# A nanobody against Enhancer of rudimentary homolog

A surface that mixes charges, amides and hydrocarbon poses a chemical problem: a binder must cover the greasy parts while compensating every polar group it takes away from water. Here that surface belongs to Enhancer of rudimentary homolog from Plasmodiidae, and it spans a strand edge, helices and a loop.

Target sequence: MNAGYSDVVLLVQFSRKIESRTFVEYNSLKLALNGICQLYEQAIKENDPSVQRITYNMNDLFLYIDNIQKMTIMLFHQPTWTYKPHDKKWIKQKLVEHIKDQIGQ

Starting nanobody: EVQLVESGGGVVQPGGSLRLSCAASGFTDSIQVMYWYRQAAGIERELIASIYTSGRKIYVDSVKGRFTISRDNSENTMYLQMNSLRAEDTGLYYCAAEVLAGRKANEYWGQGTLVTVSS

In silico complex, binder last:
Amino acid sequence: MNAGYSDVVLLVQFSRKIESRTFVEYNSLKLALNGICQLYEQAIKENDPSVQRITYNMNDLFLYIDNIQKMTIMLFHQPTWTYKPHDKKWIKQKLVEHIKDQIGQ
Amino acid sequence: EVQLVESGGGVVQPGGSLRLSCAASGFTDSIQVMYWYRQAAGIERELIASIYTSGRKIYVDSVKGRFTISRDNSENTMYLQMNSLRAEDTGLYYCAAEVLAGRKANEYWGQGTLVTVSS
Repeated sequence: MNAGYSDVVLLVQFSRKIESRTFVEYNSLKLALNGICQLYEQAIKENDPSVQRITYNMNDLFLYIDNIQKMTIMLFHQPTWTYKPHDKKWIKQKLVEHIKDQIGQ
Repeated sequence: EVQLVESGGGVVQPGGSLRLSCAASGFTDSIQVMYWYRQAAGIERELIASIYTSGRKIYVDSVKGRFTISRDNSENTMYLQMNSLRAEDTGLYYCAAEVLAGRKANEYWGQGTLVTVSS
């Protein structure tokens, strides 16, 4: 494990305002994909705090992602010692793979 | 730091039931997702159930309908109710948690609790 870097960085700009930019560091892509699901689930709870049971399908999650101004996953590439950016299309594909892995398909 | 301790494993006959517990301590307010994994001898550890802070639950197909994951909102304890147990459910059961502290997420693991399903 190398100190001073993370394998994955999620970059998000929620609105057109630059001040809405944030980031989260993860040690794996699995953790980052869970983090994206958590962003959507928190948005659902904030919109209706009385919700006791959160259910949604992949299309609902994808629409949420589409409404975010900018979302990028940066993967650390050790041979070049750089981060490689991946856009929403790539992220959506990885989210599908992630859910299939969680249910054993 | 977060510490996870599993309990409730034991020996049970096929068709029987067990309830596993995972007690979390430390900075538990930062837990984002909790998991149950299992590992049979000689094979890789497999994810079997997940529970998000939202209450959303995900199960692998092989346990769906038989196992129920739950979390006590007022306590830092996750449970796995295992019904209709089969010989292939035998293994070491681990709990794990994804924790977000500041802008960094980490994964923590317990030591495991043994479940043996045998006649």

All structures and effects on binding are computed estimates, and none has been tested experimentally. Numbering runs sequentially along each chain, without an antibody scheme. Each mutant is made from, and compared with, the best design so far, called the template.

## CDR3, the strand edge and the adjoining helix

The A105N mutant is predicted to bind far less strongly than the template. Binder A105, in CDR3, pairs its backbone with target E25 and rests against target Y26. With asparagine, the complex cannot be modelled reliably. A polar amide may be costly to bury beside that ring.

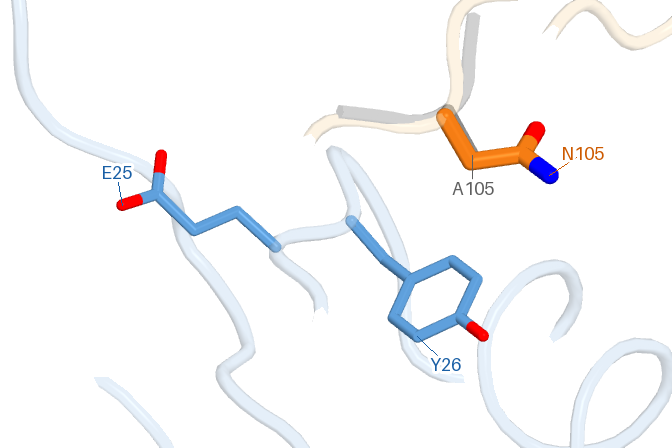
A105N beside target E25 and Y26, with the old side chain gray, the new one orange and target residues blue. Only one of the repeated predictions is pictured each time, with dashes for its possible hydrogen bonds; some don't hold up in repeat predictions, and the text doesn't count them.

For this binder, E98Y is expected to hinder binding severely. The CDR3 glutamate lies against target L31 and hydrogen-bonds to target N34, both helical residues. The tyrosine mutant finds no dependable placement, perhaps because a bulky, rigid ring cannot reproduce that arrangement.

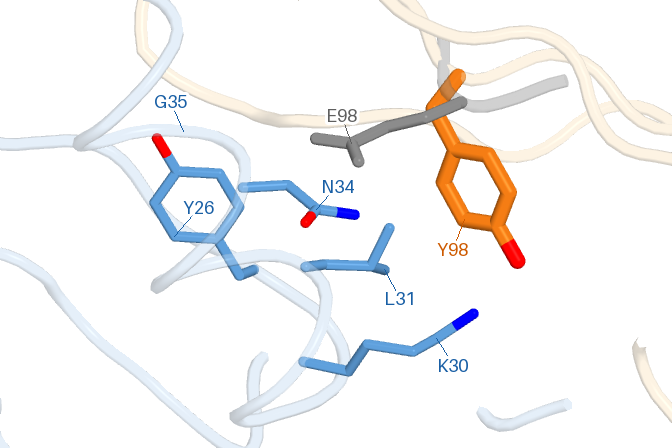
E98Y with target Y26, K30, L31 and N34.

Next is A105I, and the verdict is a predicted loss. Isoleucine keeps alanine's contacts and also reaches target L31. Elsewhere, however, binder Q32 and T53 lose their hydrogen bonds to target Q38, as does binder N106 to target N27. The added bulk may nudge the whole nanobody out of register.

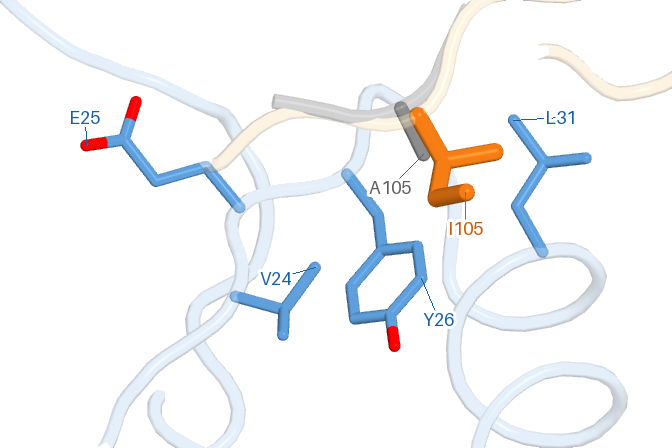
A105I with target V24, E25, Y26 and L31.

Assessed for binding, the A105V mutant is predicted to hold about as strongly as the template. Valine preserves the backbone bond to target E25 and the contact with Y26, although binder Y52 stops leaning on target N34. There seems to be room for a little more hydrocarbon, but no reward for it. Alanine stays.

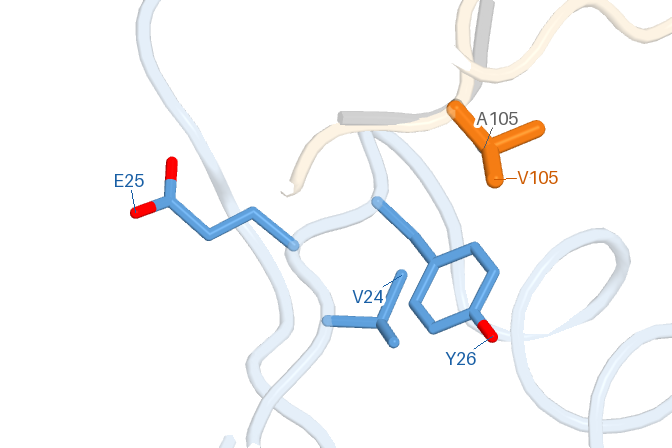
A105V with target V24, E25 and Y26.

## CDR2 and the helical face

S54D is predicted to hinder binding greatly. Binder S54, in CDR2, hydrogen-bonds to target E41 and sits against both it and target I54. No trustworthy complex emerges with aspartate. Repulsion is the likely reason, since the mutation would put one carboxylate beside another.

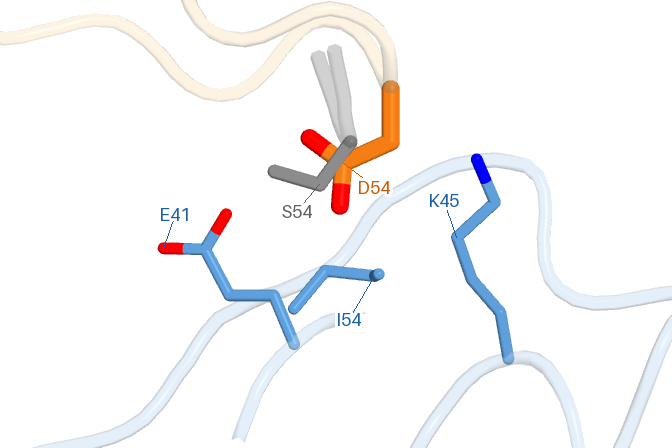
S54D laid onto the template's pose, with target E41, K45 and I54.

For I58T, the computed verdict is neutral. Threonine lies against target Q102 just as this CDR2 isoleucine does, suggesting that a smaller branched side chain can serve here. The template keeps isoleucine.

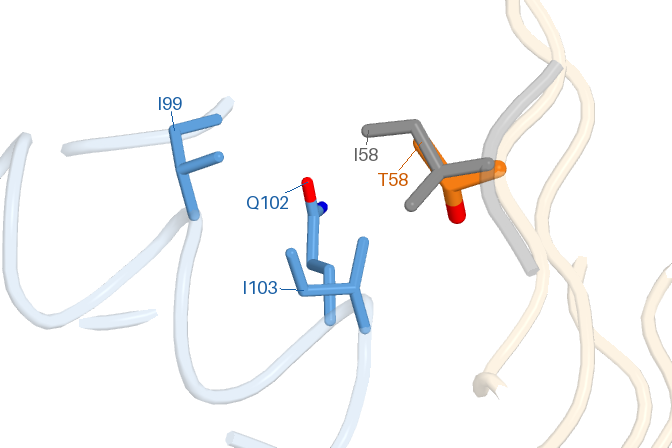
I58T with target I99, Q102 and I103.

The I58N mutant is modelled as binding less strongly than the template. Asparagine still meets target Q102, but hydrogen bonds disappear from binder Q32 and T53 to target Q38, and from binder R56 to target Y56. Isoleucine and threonine both branch at the beta carbon and carry a methyl there, which may help seat CDR2 in a way asparagine cannot.

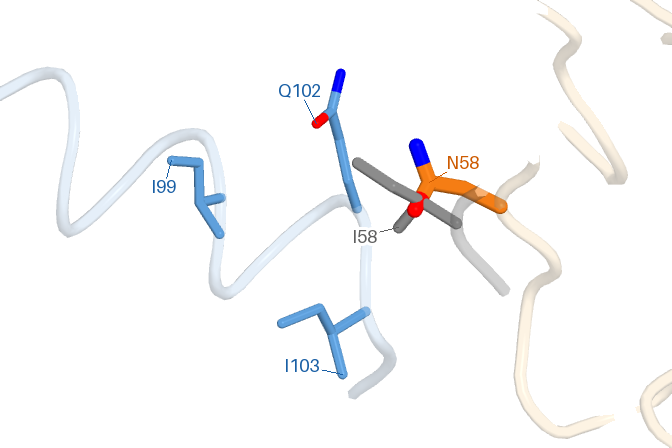
I58N with target I99, Q102 and I103.

For this nanobody, Y52N is expected to impair binding sharply. The CDR2 tyrosine bridges the target's helices, hydrogen-bonding to N34 and Q102 while lying against N34 and Q38. The mutant has no convincing bound arrangement. Asparagine can form hydrogen bonds too, but presumably lacks the reach and broad face required.

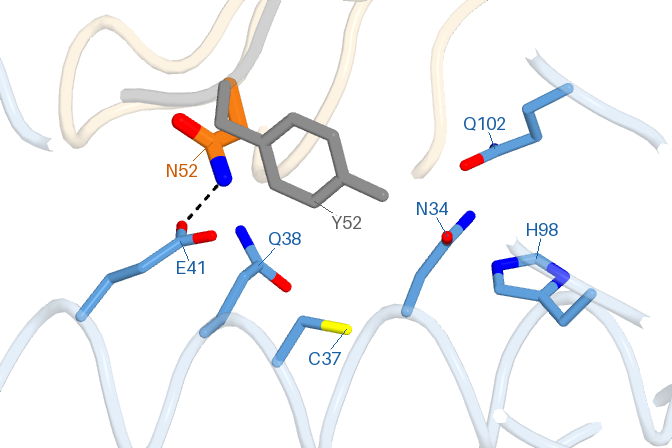
Y52N among target N34, C37, Q38, E41, H98 and Q102.

## The target strand at T22 and F23

With R103V, the verdict is a large predicted loss. Binder R103, in CDR3, hydrogen-bonds to target T22 and the backbone of F23, lies along F23, and pairs its own backbone with that of target E25. Valine leaves the binding mode uncertain. It could in principle keep the backbone pairing, so arginine's long, hydrogen-donating side chain probably matters.

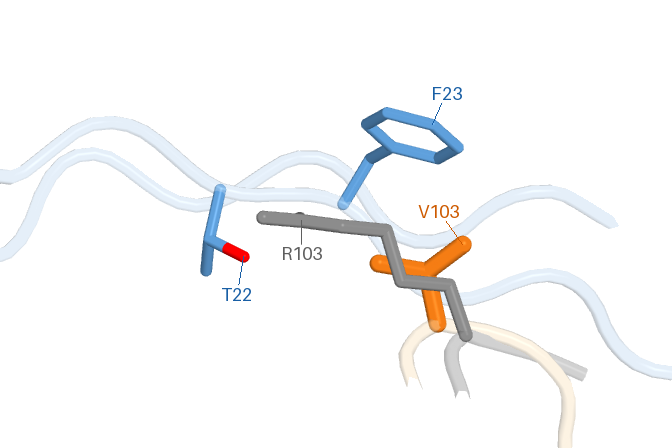
R103V with target T22 and F23.

## CDR2 between the helices and the target loop

The Y52H mutant is predicted to bind more weakly than the template. Histidine only grazes target N34, Q38 and E41, without tyrosine's hydrogen bonds. Binder V60 and D61 also lose contacts with target I103, and binder E98 loses its bond to target N34. The smaller ring appears to be only a partial substitute.

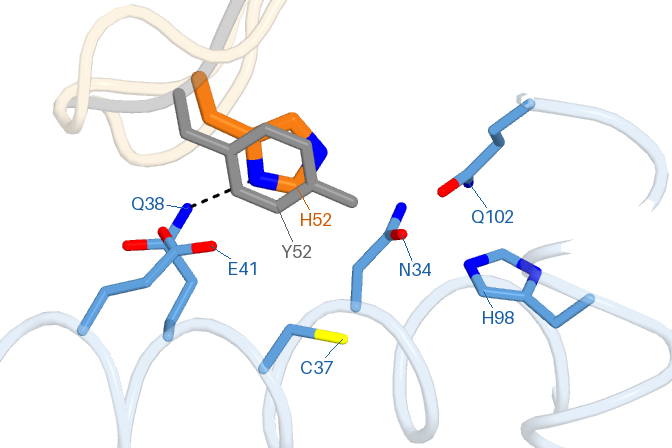
Y52H among target N34, C37, Q38, E41, H98 and Q102.

Y59W is computed to hinder binding severely. This CDR2 tyrosine merely brushes target Q102 and I103, yet with tryptophan the nanobody cannot be placed reliably. The direct contacts do not explain the result.

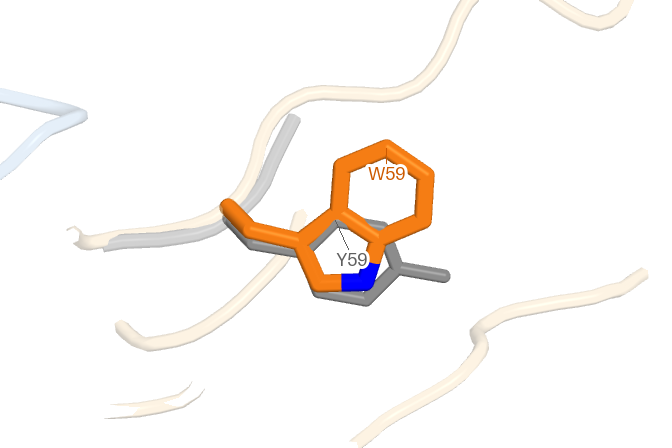
Y59W, with no target residue close enough to be drawn.

For S54I, the verdict is a predicted gain. Isoleucine gives up serine's hydrogen bond to target E41, stays against target E41 and I54, and extends to target Y56. Covering nonpolar surface apparently outweighs the lost bond, and unlike aspartate, isoleucine brings no charge next to the glutamate. This mutant becomes the template.

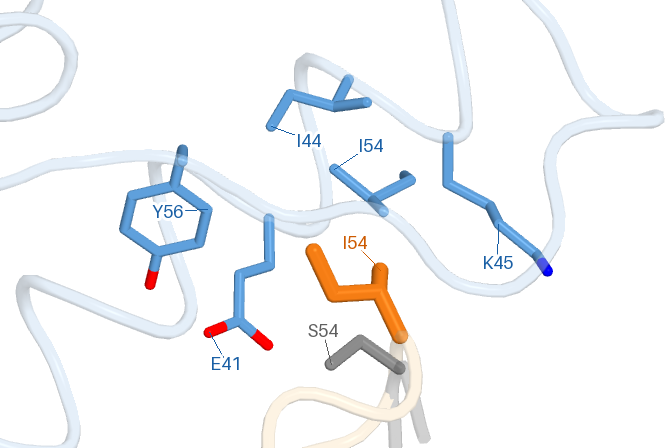
Binder S54I with target E41, I44, K45, I54 and Y56.

The K57I mutant is expected to bind more strongly than that template. The CDR2 lysine has no persistent target contact, and isoleucine only skims target R53. The new interactions come from its neighbours: binder I54 gains a backbone hydrogen bond to target E41 and contact with I44, while binder R56 reaches target I99. The benefit is probably indirect, through the way the loop sits. K57I is carried forward with S54I.

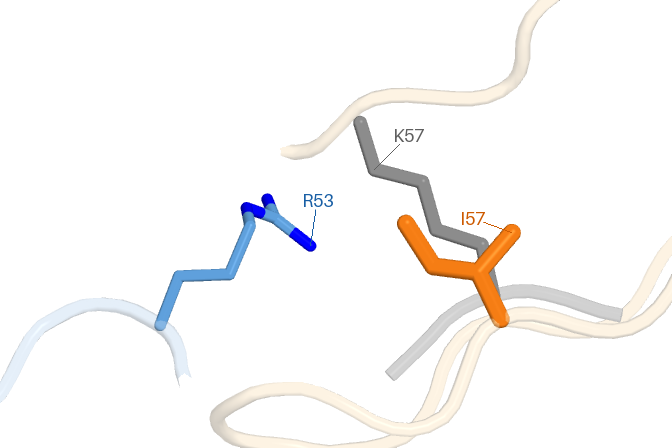
K57I beside target R53.

In this background, I58N is predicted to hinder binding greatly. Binder I58 now rests on target I103 as well as Q102, and asparagine yields no credible complex. The penalty is larger than before, possibly because the loop now depends more on this nonpolar support.

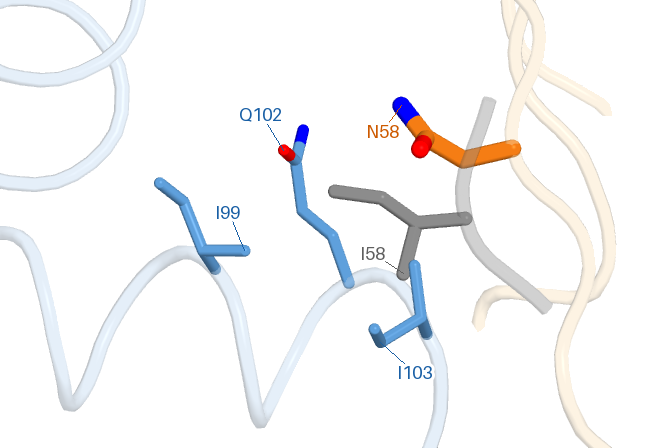
I58N with target I99, Q102 and I103 alongside.

Next comes R56M, a predicted gain. By this stage binder R56 lies against target Y56 and I99 but no longer makes its original salt bridge to target E41. Methionine keeps that packing, adds target C37, and hydrogen-bonds through its backbone to E41. Elsewhere, binder Y35 meets target K30, the backbone of binder G55 bonds to target R53, and binder N106 bonds to target N27. A flexible, uncharged chain plausibly fills this niche without the cost of burying a charge. R56M joins the template.

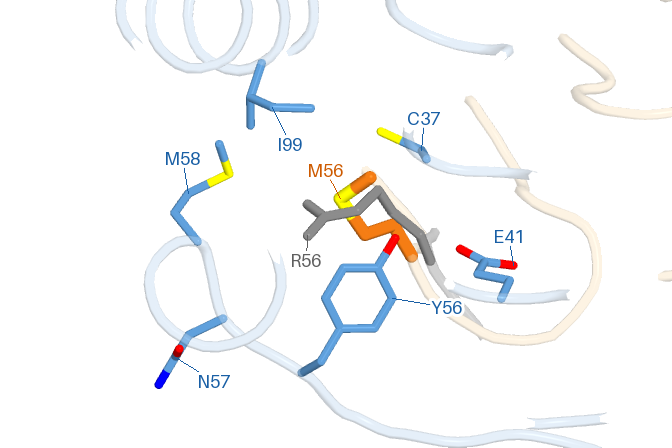
Binder R56M with target C37, E41, Y56 and I99.

## The contacts at target Y26 and N34

Assessed on this template, the A105I mutant is predicted to bind far less strongly. Alanine still pairs with the backbone of target E25 and touches Y26, whereas isoleucine now gives no reliable placement. A more closely fitted CDR2 may leave the nanobody less freedom to shift around extra bulk in CDR3.

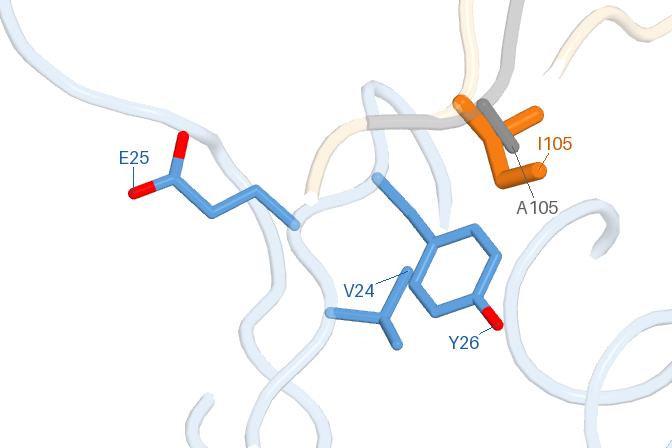
A105I with target V24, E25 and Y26.

For this binder, Y52K is expected to weaken binding severely. The tyrosine now lies against target N34 and C37, retains its hydrogen bonds to N34 and Q102, and bonds through its backbone to target R53. The lysine mutant's position on the target is unresolved. Taken with asparagine and histidine, this suggests that length, polarity or a ring alone cannot replace tyrosine's combination of them.

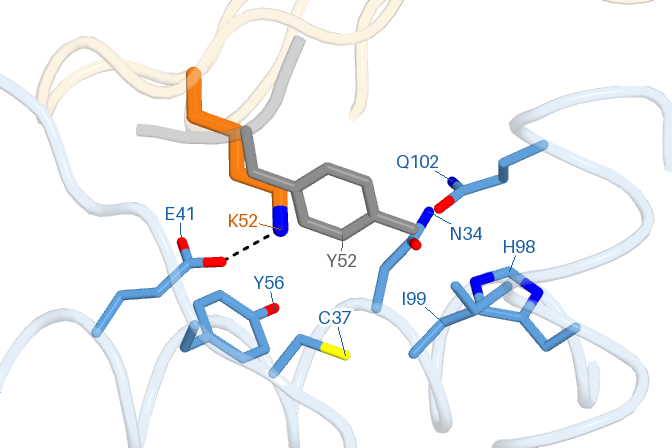
Y52K among target N34, C37, E41, Y56, H98, I99 and Q102.

## The whole interface

The best design is S54I+K57I+R56M, predicted to bind far better than the starting nanobody and modelled with a confident interface.

Final sequence: EVQLVESGGGVVQPGGSLRLSCAASGFTDSIQVMYWYRQAAGIERELIASIYTIGMIIYVDSVKGRFTISRDNSENTMYLQMNSLRAEDTGLYYCAAEVLAGRKANEYWGQGTLVTVSS

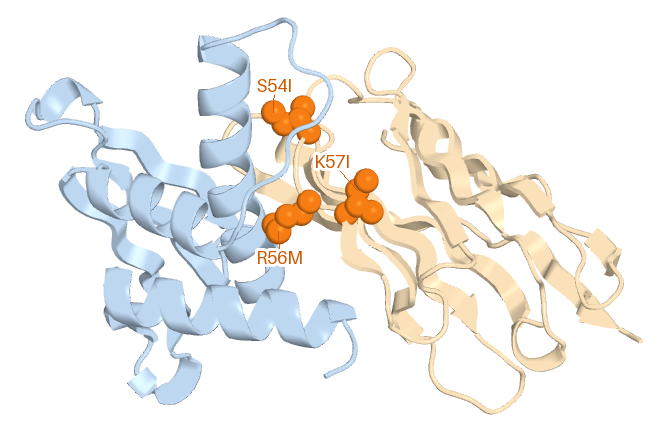
The final complex, with the target pale blue, the binder pale orange and the side chains that differ from the start as orange spheres.

The predictions favor nonpolar side chains on CDR2. Isoleucine at binder position 54 lies among target E41, I44, K45, Q52 and I54, and methionine at 56 covers target C37, Y56 and I99. Isoleucine at 57 seems to help indirectly. The charged target residues E41 and R53 still find hydrogen-bond partners, largely in the loop's backbone. Binder position 58 suits a beta-branched residue, although threonine is tested only in the starting background.

Around that patch, the models favor keeping binder Y52 to bridge target N34 and Q102, binder E98 against target L31 and N34, and binder R103 along the target strand, with a small nonpolar residue at 105. They argue against a negative charge at binder position 54, asparagine at 58 or 105, and added bulk in the form of tryptophan at 59, tyrosine at 98 or isoleucine at 105.